Interviewer: The target is a bacterial flavin reductase family protein: MTFDSRDFRHALGCFPTGVVVVTAAAGKDPMGITVNSFASVSLDPPLVLWCMDRKSSRYHTFTTAKNFTISVLGSDHKAVSVRLAKPGEHKLDGLALVATEAGPPGLADALALLECAREAVHDAGDHTIIVGRVERFTWHKTGAPLVYFRGRYGALADSG

The starting nanobody is: QVQLVESGGGVVQTGDSLMLSCTVSGHTSDIRFIGWFRQTPRKQREFVAAIVVRMDATIYGNSVKGRFTVSRDNAKNMVYLRMNSLKPEDTAVYFCAVTKSSGLYLFKPEDWDYWGQGTQVTVSS

Co-folded model of the target and the binder:
């Protein structure tokens, strides 16, 4: 039984999300990818997840990286999100990056940075679920989130 | 409108240390990045260092990493660049700059909104 994929994506799009960039390095050059599949998993141990498209040209890089950094995007980061969502556009040249203690750099001015070690990888159809153990994090009280809803970028309303 | 005034430039010898200061005034509540660039007569402005205001974190250009430290004193509205182990190659006019936007190209001078007039640093052999 196969759904119409366009219709199924519309149904999934009714669930608004934030947007993150995941950075990883396989060698000396970090790469980044935009996803909206980020979710919290556990507080103790501190675990998060995100989903990697198996068809991505960077699939191997992101599923085999021992460390990755998650940057939670603010409302001013739409251009970065669009750039790093494009197939084959994962280089971070010219973007402001901040160093992390042990892993790849995070995006400057993010609302939060989560420095992760890869905990587990699970095949899930046309995606792979990547579970990260959060080893260090920062977060900030100011800034508005970048929101993704019905395939479009949006913003959080004040009444929230 | 943000106003920036650099001070602390001068002539020093190779291996010396020097601290530059930048007074930041005007409408400062929405500044996102504060940083330093430098320029020699035959080259474009080179990114030196920046503070990511939201994160209270620092970013350094490759040529100065490990030798220079950027910092901020919010109570005094001052930004500092401490330069250690100075080399003749560090001779330049140093500019303080700020931007109120989250630019994609922090290392490009055209992405920065406000600039000081610059202060000369000369490192002799």
């Amino acid at each position: 039984m196969t759904f119409d994929s366009r219709d199924f994506r519309h149904a999934l799009g009714c669930f608004p999300t934030g947007v993150v960039v995941v950075t990883a390095a396989a060698g000396k050059d970090p790469m980044g990818i935009t996803v909206n599949s980020f979710a919290s998993v556990s507080l103790d141990p501190p675990l998060v997840l995100w989903c990697m498209d198996r068809k991505s040209s960077r699939y191997h890089t992101f599923t085999t990286a021992k460390n990755f950094t998650i940057s939670v995007l603010g409302s001013d980061h739409k251009a970065v999100s669009v750039r790093l969502a494009k197939p084959g556009e994962h280089k971070l040249d010219g973007l402001a990056l901040v160093a992390t203690e042990a892993g790849p750099p995070g995006l400057a001015d993010a609302l939060a940075l989560l420095e992760c070690a890869r905990e587990a990888v699970h095949d899930a159809g046309d995606h792979t679920i990547i579970v990260g153990r959060v080893e260090r994090f920062t977060w900030h009280k100011t800034g508005a989130p970048l929101v993704y809803f019905r395939g479009r970028y949006g913003a959080l309303a004040d009444s929230g | 409108q943000v106003q920036l005034v650099e001070s602390g430039g001068g002539v020093v010898q190779t291996g010396d240390s020097l601290m530059l200061s930048c007074t930041v005034s005007g409408h400062t509540s929405d500044i996102r990045f504060i940083g330093w660039f430098r320029q020699t007569p035959r080259k474009q402005r080179e990114f030196v260092a920046a503070i990511v205001v939201r994160m209270d974190a620092t970013i350094y250009g490759n040529s100065v990493k490990g030798r220079f430290t950027v910092s901020r004193d919010n109570a005094k509205n001052m930004v500092y660049l401490r330069m250690n182990s100075l080399k003749p190659e560090d001779t330049a006019v140093y500019f303080c700059a700020v931007t109120k936007s989250s630019g994609l190209y922090l290392f490009k001078p055209e992405d920065w909104d406000y600039w000081g007039q610059g202060t000369q640093v000369t490192v002799s052999s």

Designer: All structures and effects on binding here are computed predictions, not measurements.

Interviewer: Numbering sequentially along each chain, the first trial is T99I+D111Q in the nanobody's CDR3 loop. Neither original residue steadily touches the target. What would you expect this to do to binding?

Designer: Probably strengthen it, so this becomes the running best. Ile99 and Gln111 make no steady contact either, but binder Ser102 now meets target Asp76, while binder Ile59 eases off target Leu97. The effect may come through loop shape, and neither mutation can take sole credit.

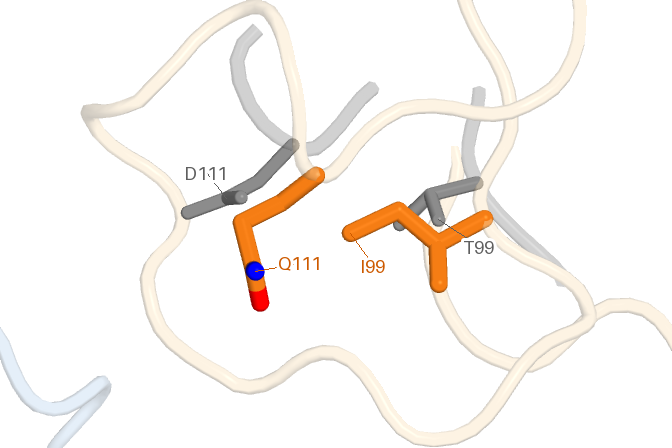
T99I+D111Q, with old side chains gray and new ones orange; target residues, blue elsewhere, are too distant to appear. These views use one predicted model apiece and draw its polar contacts as dashes; only those that persist from model to model count as bonds in the text.

Interviewer: Binder Lys100, in CDR3, also lacks a steady target contact. Sort K100L into one of three bins: stronger binder, weaker binder, or no change.

Designer: A much weaker binder, as predicted, with no reliable placement on the target. Contacts don't explain this, though lysine's charge may help organize the loop.

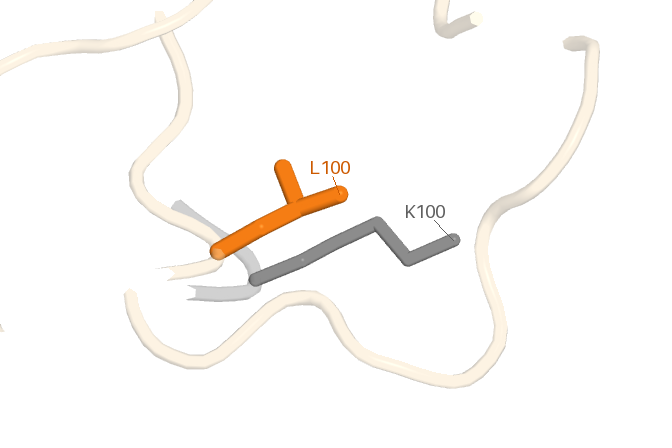
K100L, with no target residue near enough to show.

Interviewer: Does G103N sacrifice binding strength? This CDR3 glycine has no consistent partner on the target.

Designer: Yes, predicted strength falls sharply, and the pose becomes uncertain. Glycine allows backbone angles that most residues resist, so the loop may need that freedom or lack room for a side chain.

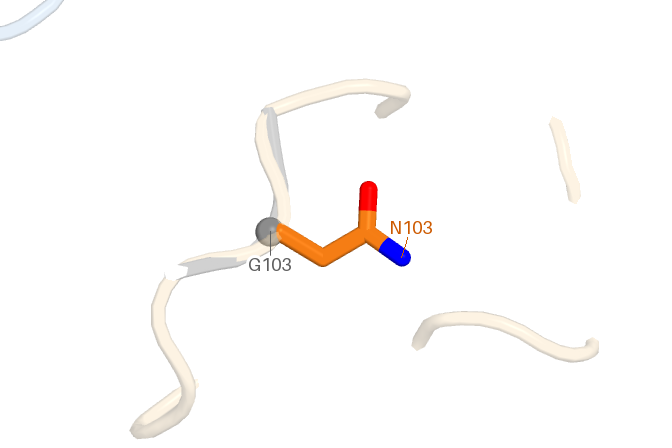
G103N, with no target residue in drawing range.

Interviewer: Binder Ile59, in CDR2, grazes target Ala96, Leu97 and Ala108. Binder Tyr105, in CDR3, hydrogen-bonds to target Arg83 and rests against Gly94 and Leu95. What should I expect from I59P+Y105S?

Designer: Probably far weaker binding, and no convincing complex emerges. Proline could distort the backbone, and serine gives up the aromatic surface, but their effects can't be separated.

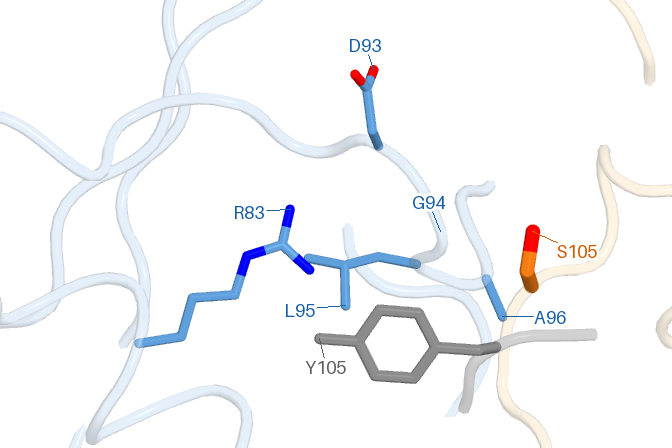
Y105S beside target Arg83, Asp93, Gly94, Leu95 and Ala96.

Interviewer: S102F replaces the CDR3 serine lying against target Asp76. Stronger binder, weaker binder, or no change?

Designer: Weaker, by prediction. Phe102 still meets that aspartate, and binder Ile59 gains contact with target Val98. A hydrophobic ring is probably a poorer neighbor for a carboxylate than a small hydroxyl is.

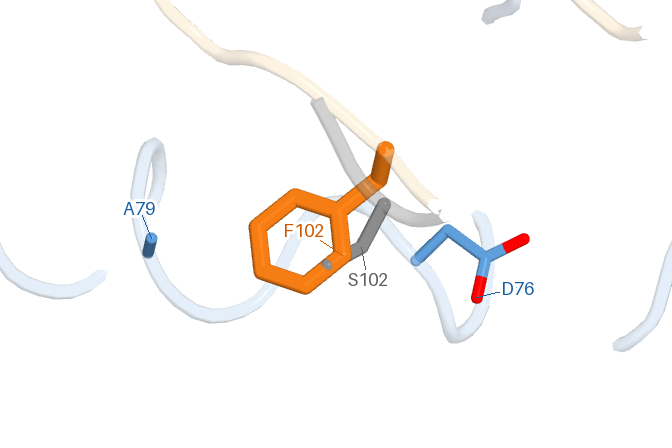
S102F near target Asp76 and Ala79.

Interviewer: Binder Arg54, in CDR2, forms a salt bridge with target Asp109 and hydrogen bonds with Asp109, His140 and Thr142. Binder Phe107, in CDR3, has no steady contact. Does R54S+F107E sacrifice strength?

Designer: Yes, the computed loss is large, leaving no dependable pose. Serine lacks the reach and charge for arginine's network, which is a plausible cause, although the new glutamate may also hurt.

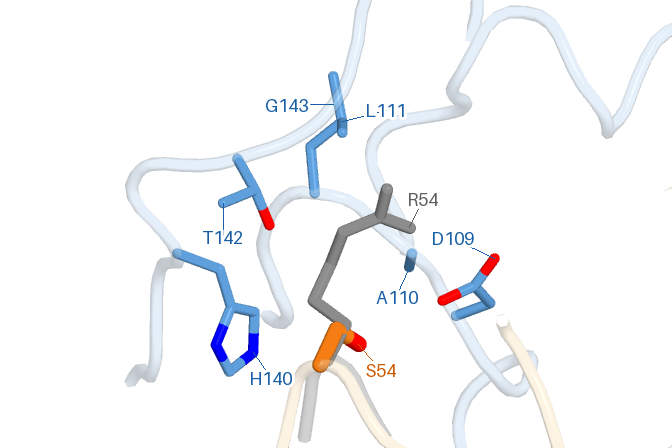
R54S overlaid on the earlier pose, near target Asp109, His140 and Thr142.

Interviewer: Binder Arg32, in CDR1, forms salt bridges with target Asp76 and Asp109. What would you expect R32N to do, if anything?

Designer: Probably weaken binding greatly. The nanobody no longer settles into a clear position, presumably because a short, neutral amide cannot span and balance two acidic side chains.

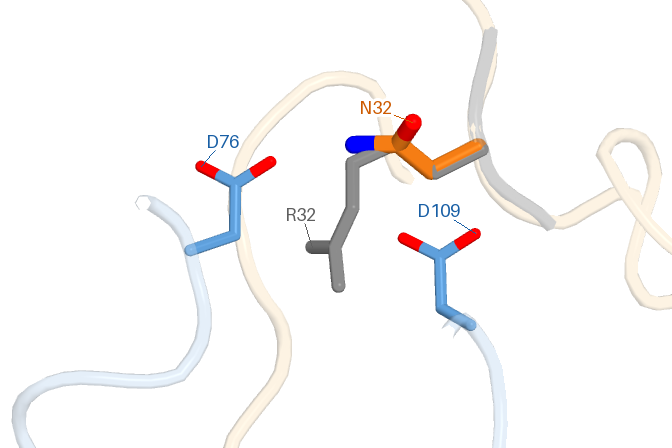
R32N overlaid on the earlier pose, with target Asp76 and Asp109.

Interviewer: Binder Phe33, in CDR1, sits against target Ala108 and Asp109, while binder Phe107 still has no steady partner. Which bin takes F33H+F107L: stronger, weaker or unchanged?

Designer: Much weaker in the prediction, with no trustworthy arrangement. The smaller, more polar histidine may cover the target's alanine poorly, but the leucine could share the blame.

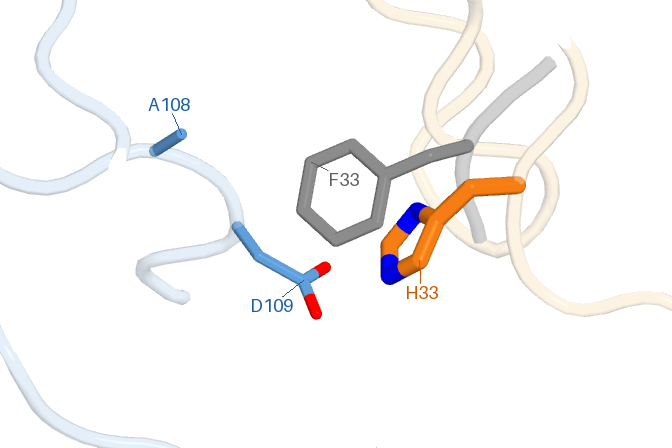
F33H beside target Ala108 and Asp109.

Interviewer: In CDR2, Val52 touches target Ala108 and Asp109, and in CDR3, Leu106 touches target Ala96. Does V52F+L106R cost binding strength?

Designer: Yes, a great deal of predicted strength, and the binding mode is unresolved. Phenylalanine may crowd a snug site, or arginine may bring charge onto a nonpolar patch, or both.

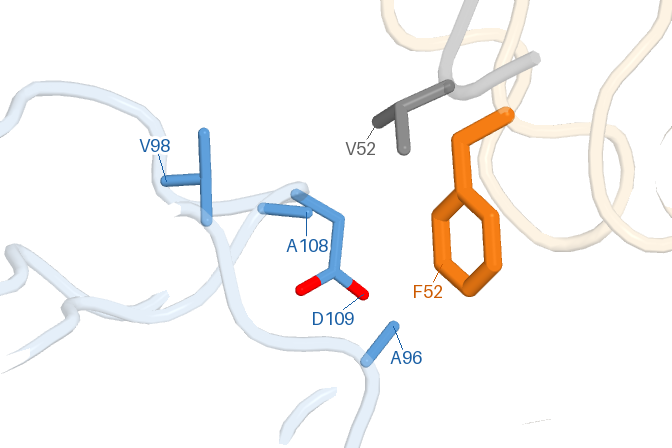
V52F among target Ala96, Val98, Ala108 and Asp109.

Interviewer: F107W changes binder Phe107 alone. Given its lack of steady target contact, what do you expect?

Designer: Probably much weaker binding, without a credible pose. The contacts offer no explanation, though the larger ring might disturb how CDR3 folds. It also cautions against blaming the earlier paired losses solely on binder positions 54 and 33.

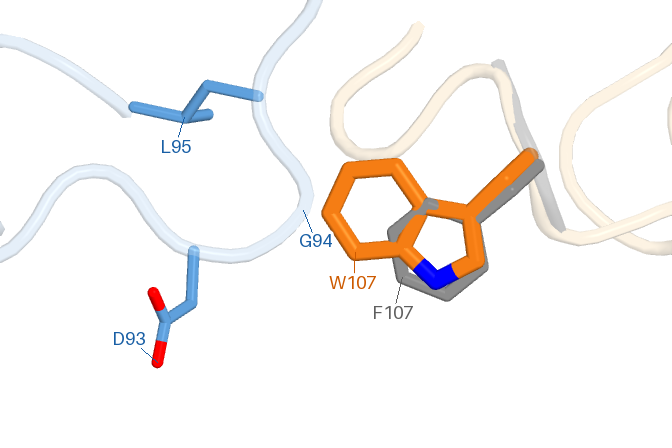
F107W overlaid on the earlier pose, near target Asp93, Gly94 and Leu95.

Interviewer: Binder Ile59 still brushes target Ala96, Leu97 and Ala108, and binder Tyr105 engages target Arg83, Gly94 and Leu95. How would you sort I59V+Y105R: stronger, weaker or unchanged?

Designer: Stronger, as modelled, and both mutations enter the running best. Val59 rests on target Ala96, while Arg105 holds no steady contact. Binder Ala57, Leu104 and Phe107 pick up target Val98, Asp76 and Leu95, respectively. Binder Arg32 loses packing against target Asp76, as do binder Phe33 and Val52 against target Ala108. The interface seems to shift, but this trial can't say which mutation helps.

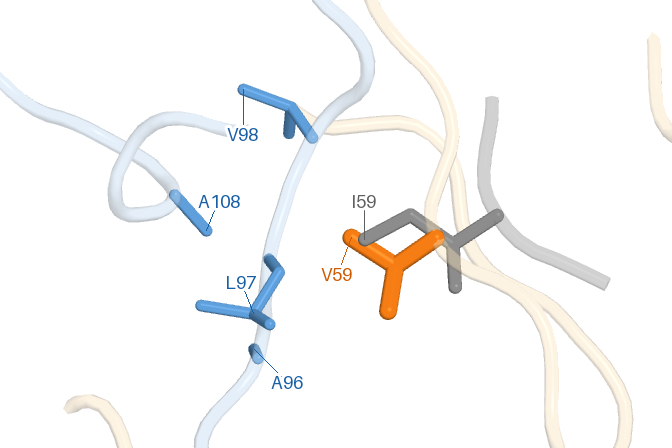
I59V beside target Ala96, Leu97, Val98 and Ala108.

Interviewer: R105Y swaps that unpartnered arginine back to tyrosine, keeping binder Val59. Does it sacrifice strength?

Designer: Yes, predicted strength drops, so arginine stays. Tyrosine again lies against target Gly94 and Leu95, and several neighboring shifts reverse, with binder Val59 losing target Ala96. Direct contacts don't explain arginine's advantage. Longer-range attraction to acidic target residues, such as nearby Asp93, is one possibility.

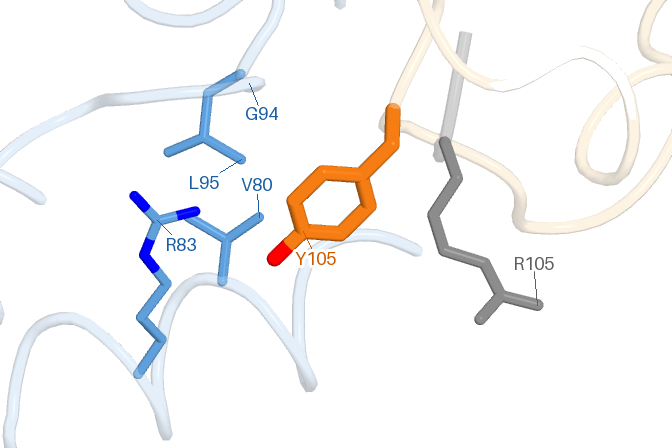
R105Y near target Val80, Arg83, Gly94 and Leu95.

Interviewer: Binder Met55, in CDR2, nestles among target Val98, Ala108, Asp109, Leu113 and His140, and binder Leu106 meets target Ala96. What is M55F+L106S likely to do?

Designer: Probably weaken binding severely, and no well-defined complex forms. A rigid ring may not fit where flexible methionine does, and serine removes hydrophobic surface. Either could be responsible.

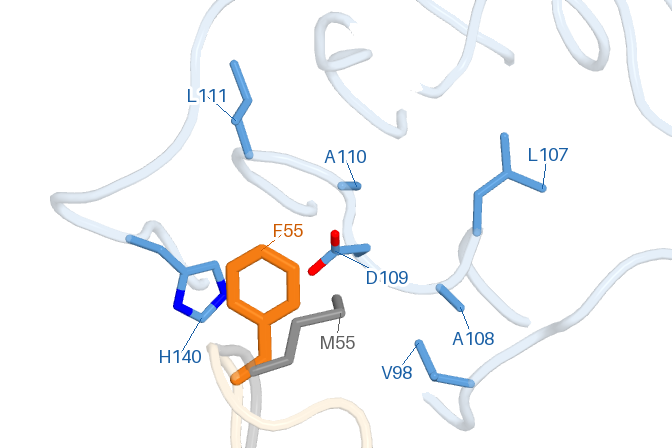
M55F overlaid on the earlier pose, near target Val98, Ala108, Asp109 and His140.

Interviewer: Binder Val59 touches target Ala96, whereas Ser101 in CDR3 has no steady contact. Is V59I+S101T a stronger binder, a weaker one, or no different?

Designer: A weaker one, the prediction says. Ile59 keeps the alanine contact and Thr101 gains none, so contacts don't account for the loss. Both mutations add a carbon, and either might subtly alter the fit.

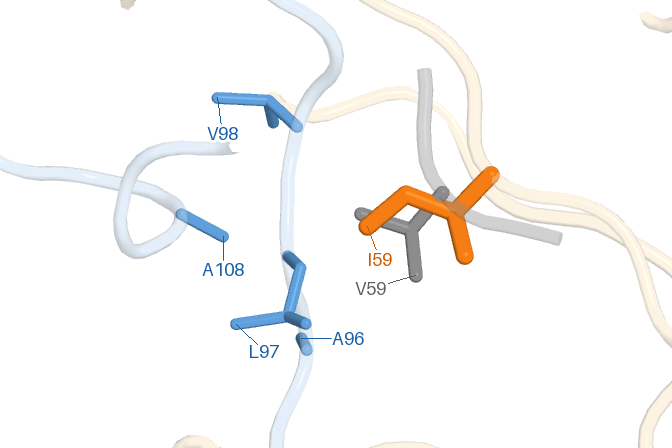
V59I with target Ala96, Leu97, Val98 and Ala108.

Interviewer: Binder Arg32 bridges target Asp76 and Asp109, and binder Ser102 now only skims that Asp76. Does R32N+S102Y give up strength?

Designer: Yes, computed binding is far weaker, with no reliable docking. Tyrosine doesn't rescue the loss of arginine and, judging from S102F, may be unwelcome itself.

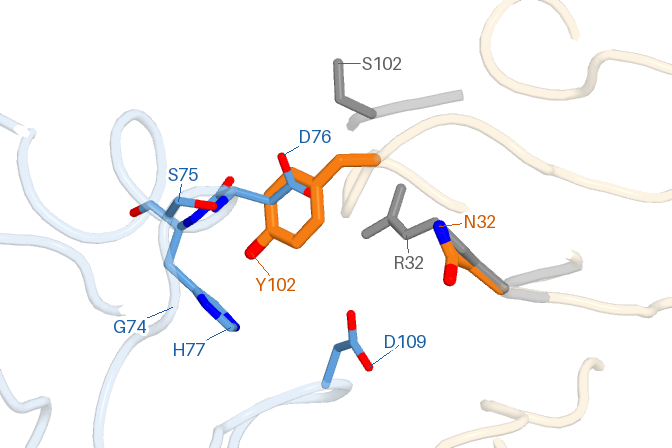
R32N+S102Y overlaid on the earlier pose, near target Ser75, Asp76, His77 and Asp109.

Interviewer: Binder Arg54 retains its network with target Asp109, His140 and Thr142, and binder Val59 its contact with target Ala96. What do you expect of R54N+V59T?

Designer: Probably a large loss of strength, and the pose is in doubt. Asparagine can hydrogen-bond but cannot replace a salt bridge, while threonine puts a hydroxyl at a nonpolar contact. Both may contribute.

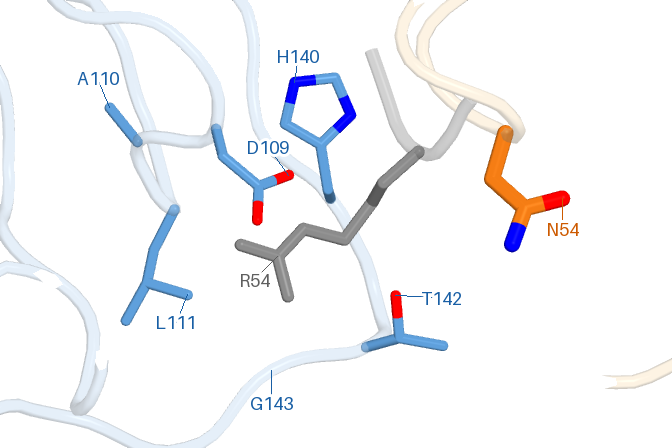
R54N overlaid on the earlier pose, beside target Asp109, His140 and Thr142.

Interviewer: V59I alone enlarges the binder valine resting on target Ala96. Stronger, weaker, or no change?

Designer: Stronger, by prediction, making it the running best. Ile59 still meets that alanine. Binder Arg32 regains packing against target Asp76, and binder Phe33 and Val52 against target Ala108, while the contacts that binder Ala57, Leu104 and Phe107 had picked up disappear. Isoleucine may seat CDR1 and CDR2 better. This points to S101T as the liability in V59I+S101T, and to Y105R as the benefit in I59V+Y105R.

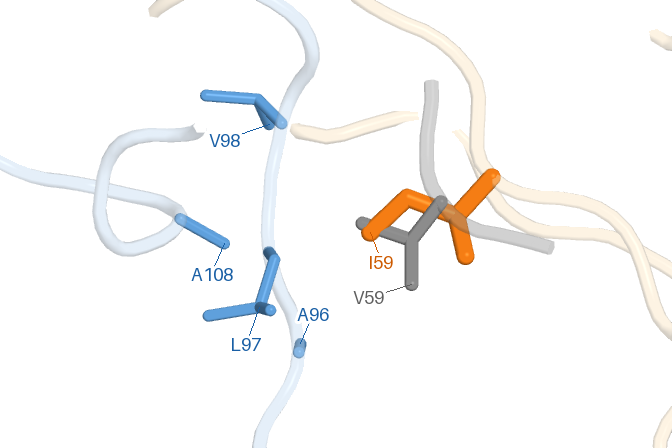
V59I near target Ala96, Leu97, Val98 and Ala108.

Interviewer: Which design is best overall?

Designer: That one, carrying T99I+Y105R+D111Q. Its modelled interface is confident, and it is predicted to bind far better than the starting nanobody.

Its sequence is: QVQLVESGGGVVQTGDSLMLSCTVSGHTSDIRFIGWFRQTPRKQREFVAAIVVRMDATIYGNSVKGRFTVSRDNAKNMVYLRMNSLKPEDTAVYFCAVIKSSGLRLFKPEQWDYWGQGTQVTVSS

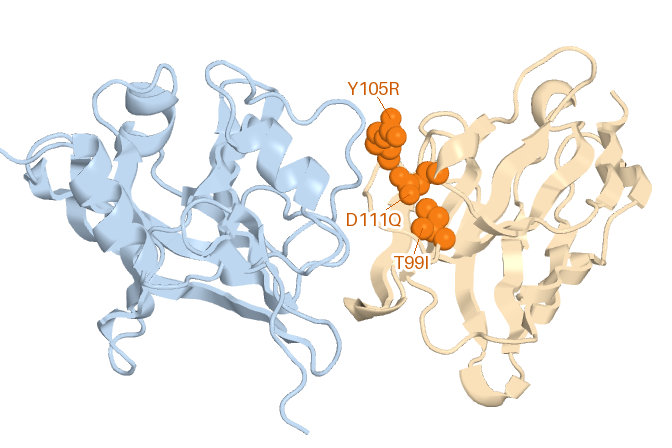
The final complex, with the target pale blue, the binder pale orange and side chains that differ from the start as orange spheres.

Interviewer: What does this target want from a binder?

Designer: The predictions favor long, positive side chains at its acidic loops, with binder Arg32 spanning target Asp76 and Asp109, and binder Arg54 linking target Asp109, His140 and Thr142. They also favor closely fitted hydrophobic residues: binder Phe33 and Val52 at target Ala108, binder Met55 reaching target Val98 and Leu113, and binder Ile59 and Leu106 at target Ala96. Most of these change only in pairs, so their individual requirements are less certain.

In CDR3, small Ser102 and Gly103 are preferred, and both hydrogen-bond to target Asp76 in the final model. Beside them, binder Leu104, never varied, covers target Val80 and Leu107 and makes a backbone hydrogen bond with target Ala96.

The predictions also favor keeping binder Lys100, Ser101, Arg105, Phe107 and the pair Ile99 and Gln111, despite little or no direct contact. They disfavor neutralizing the arginines, making the hydrophobic contacts polar, and adding bulk at binder positions 101 to 103 or 107.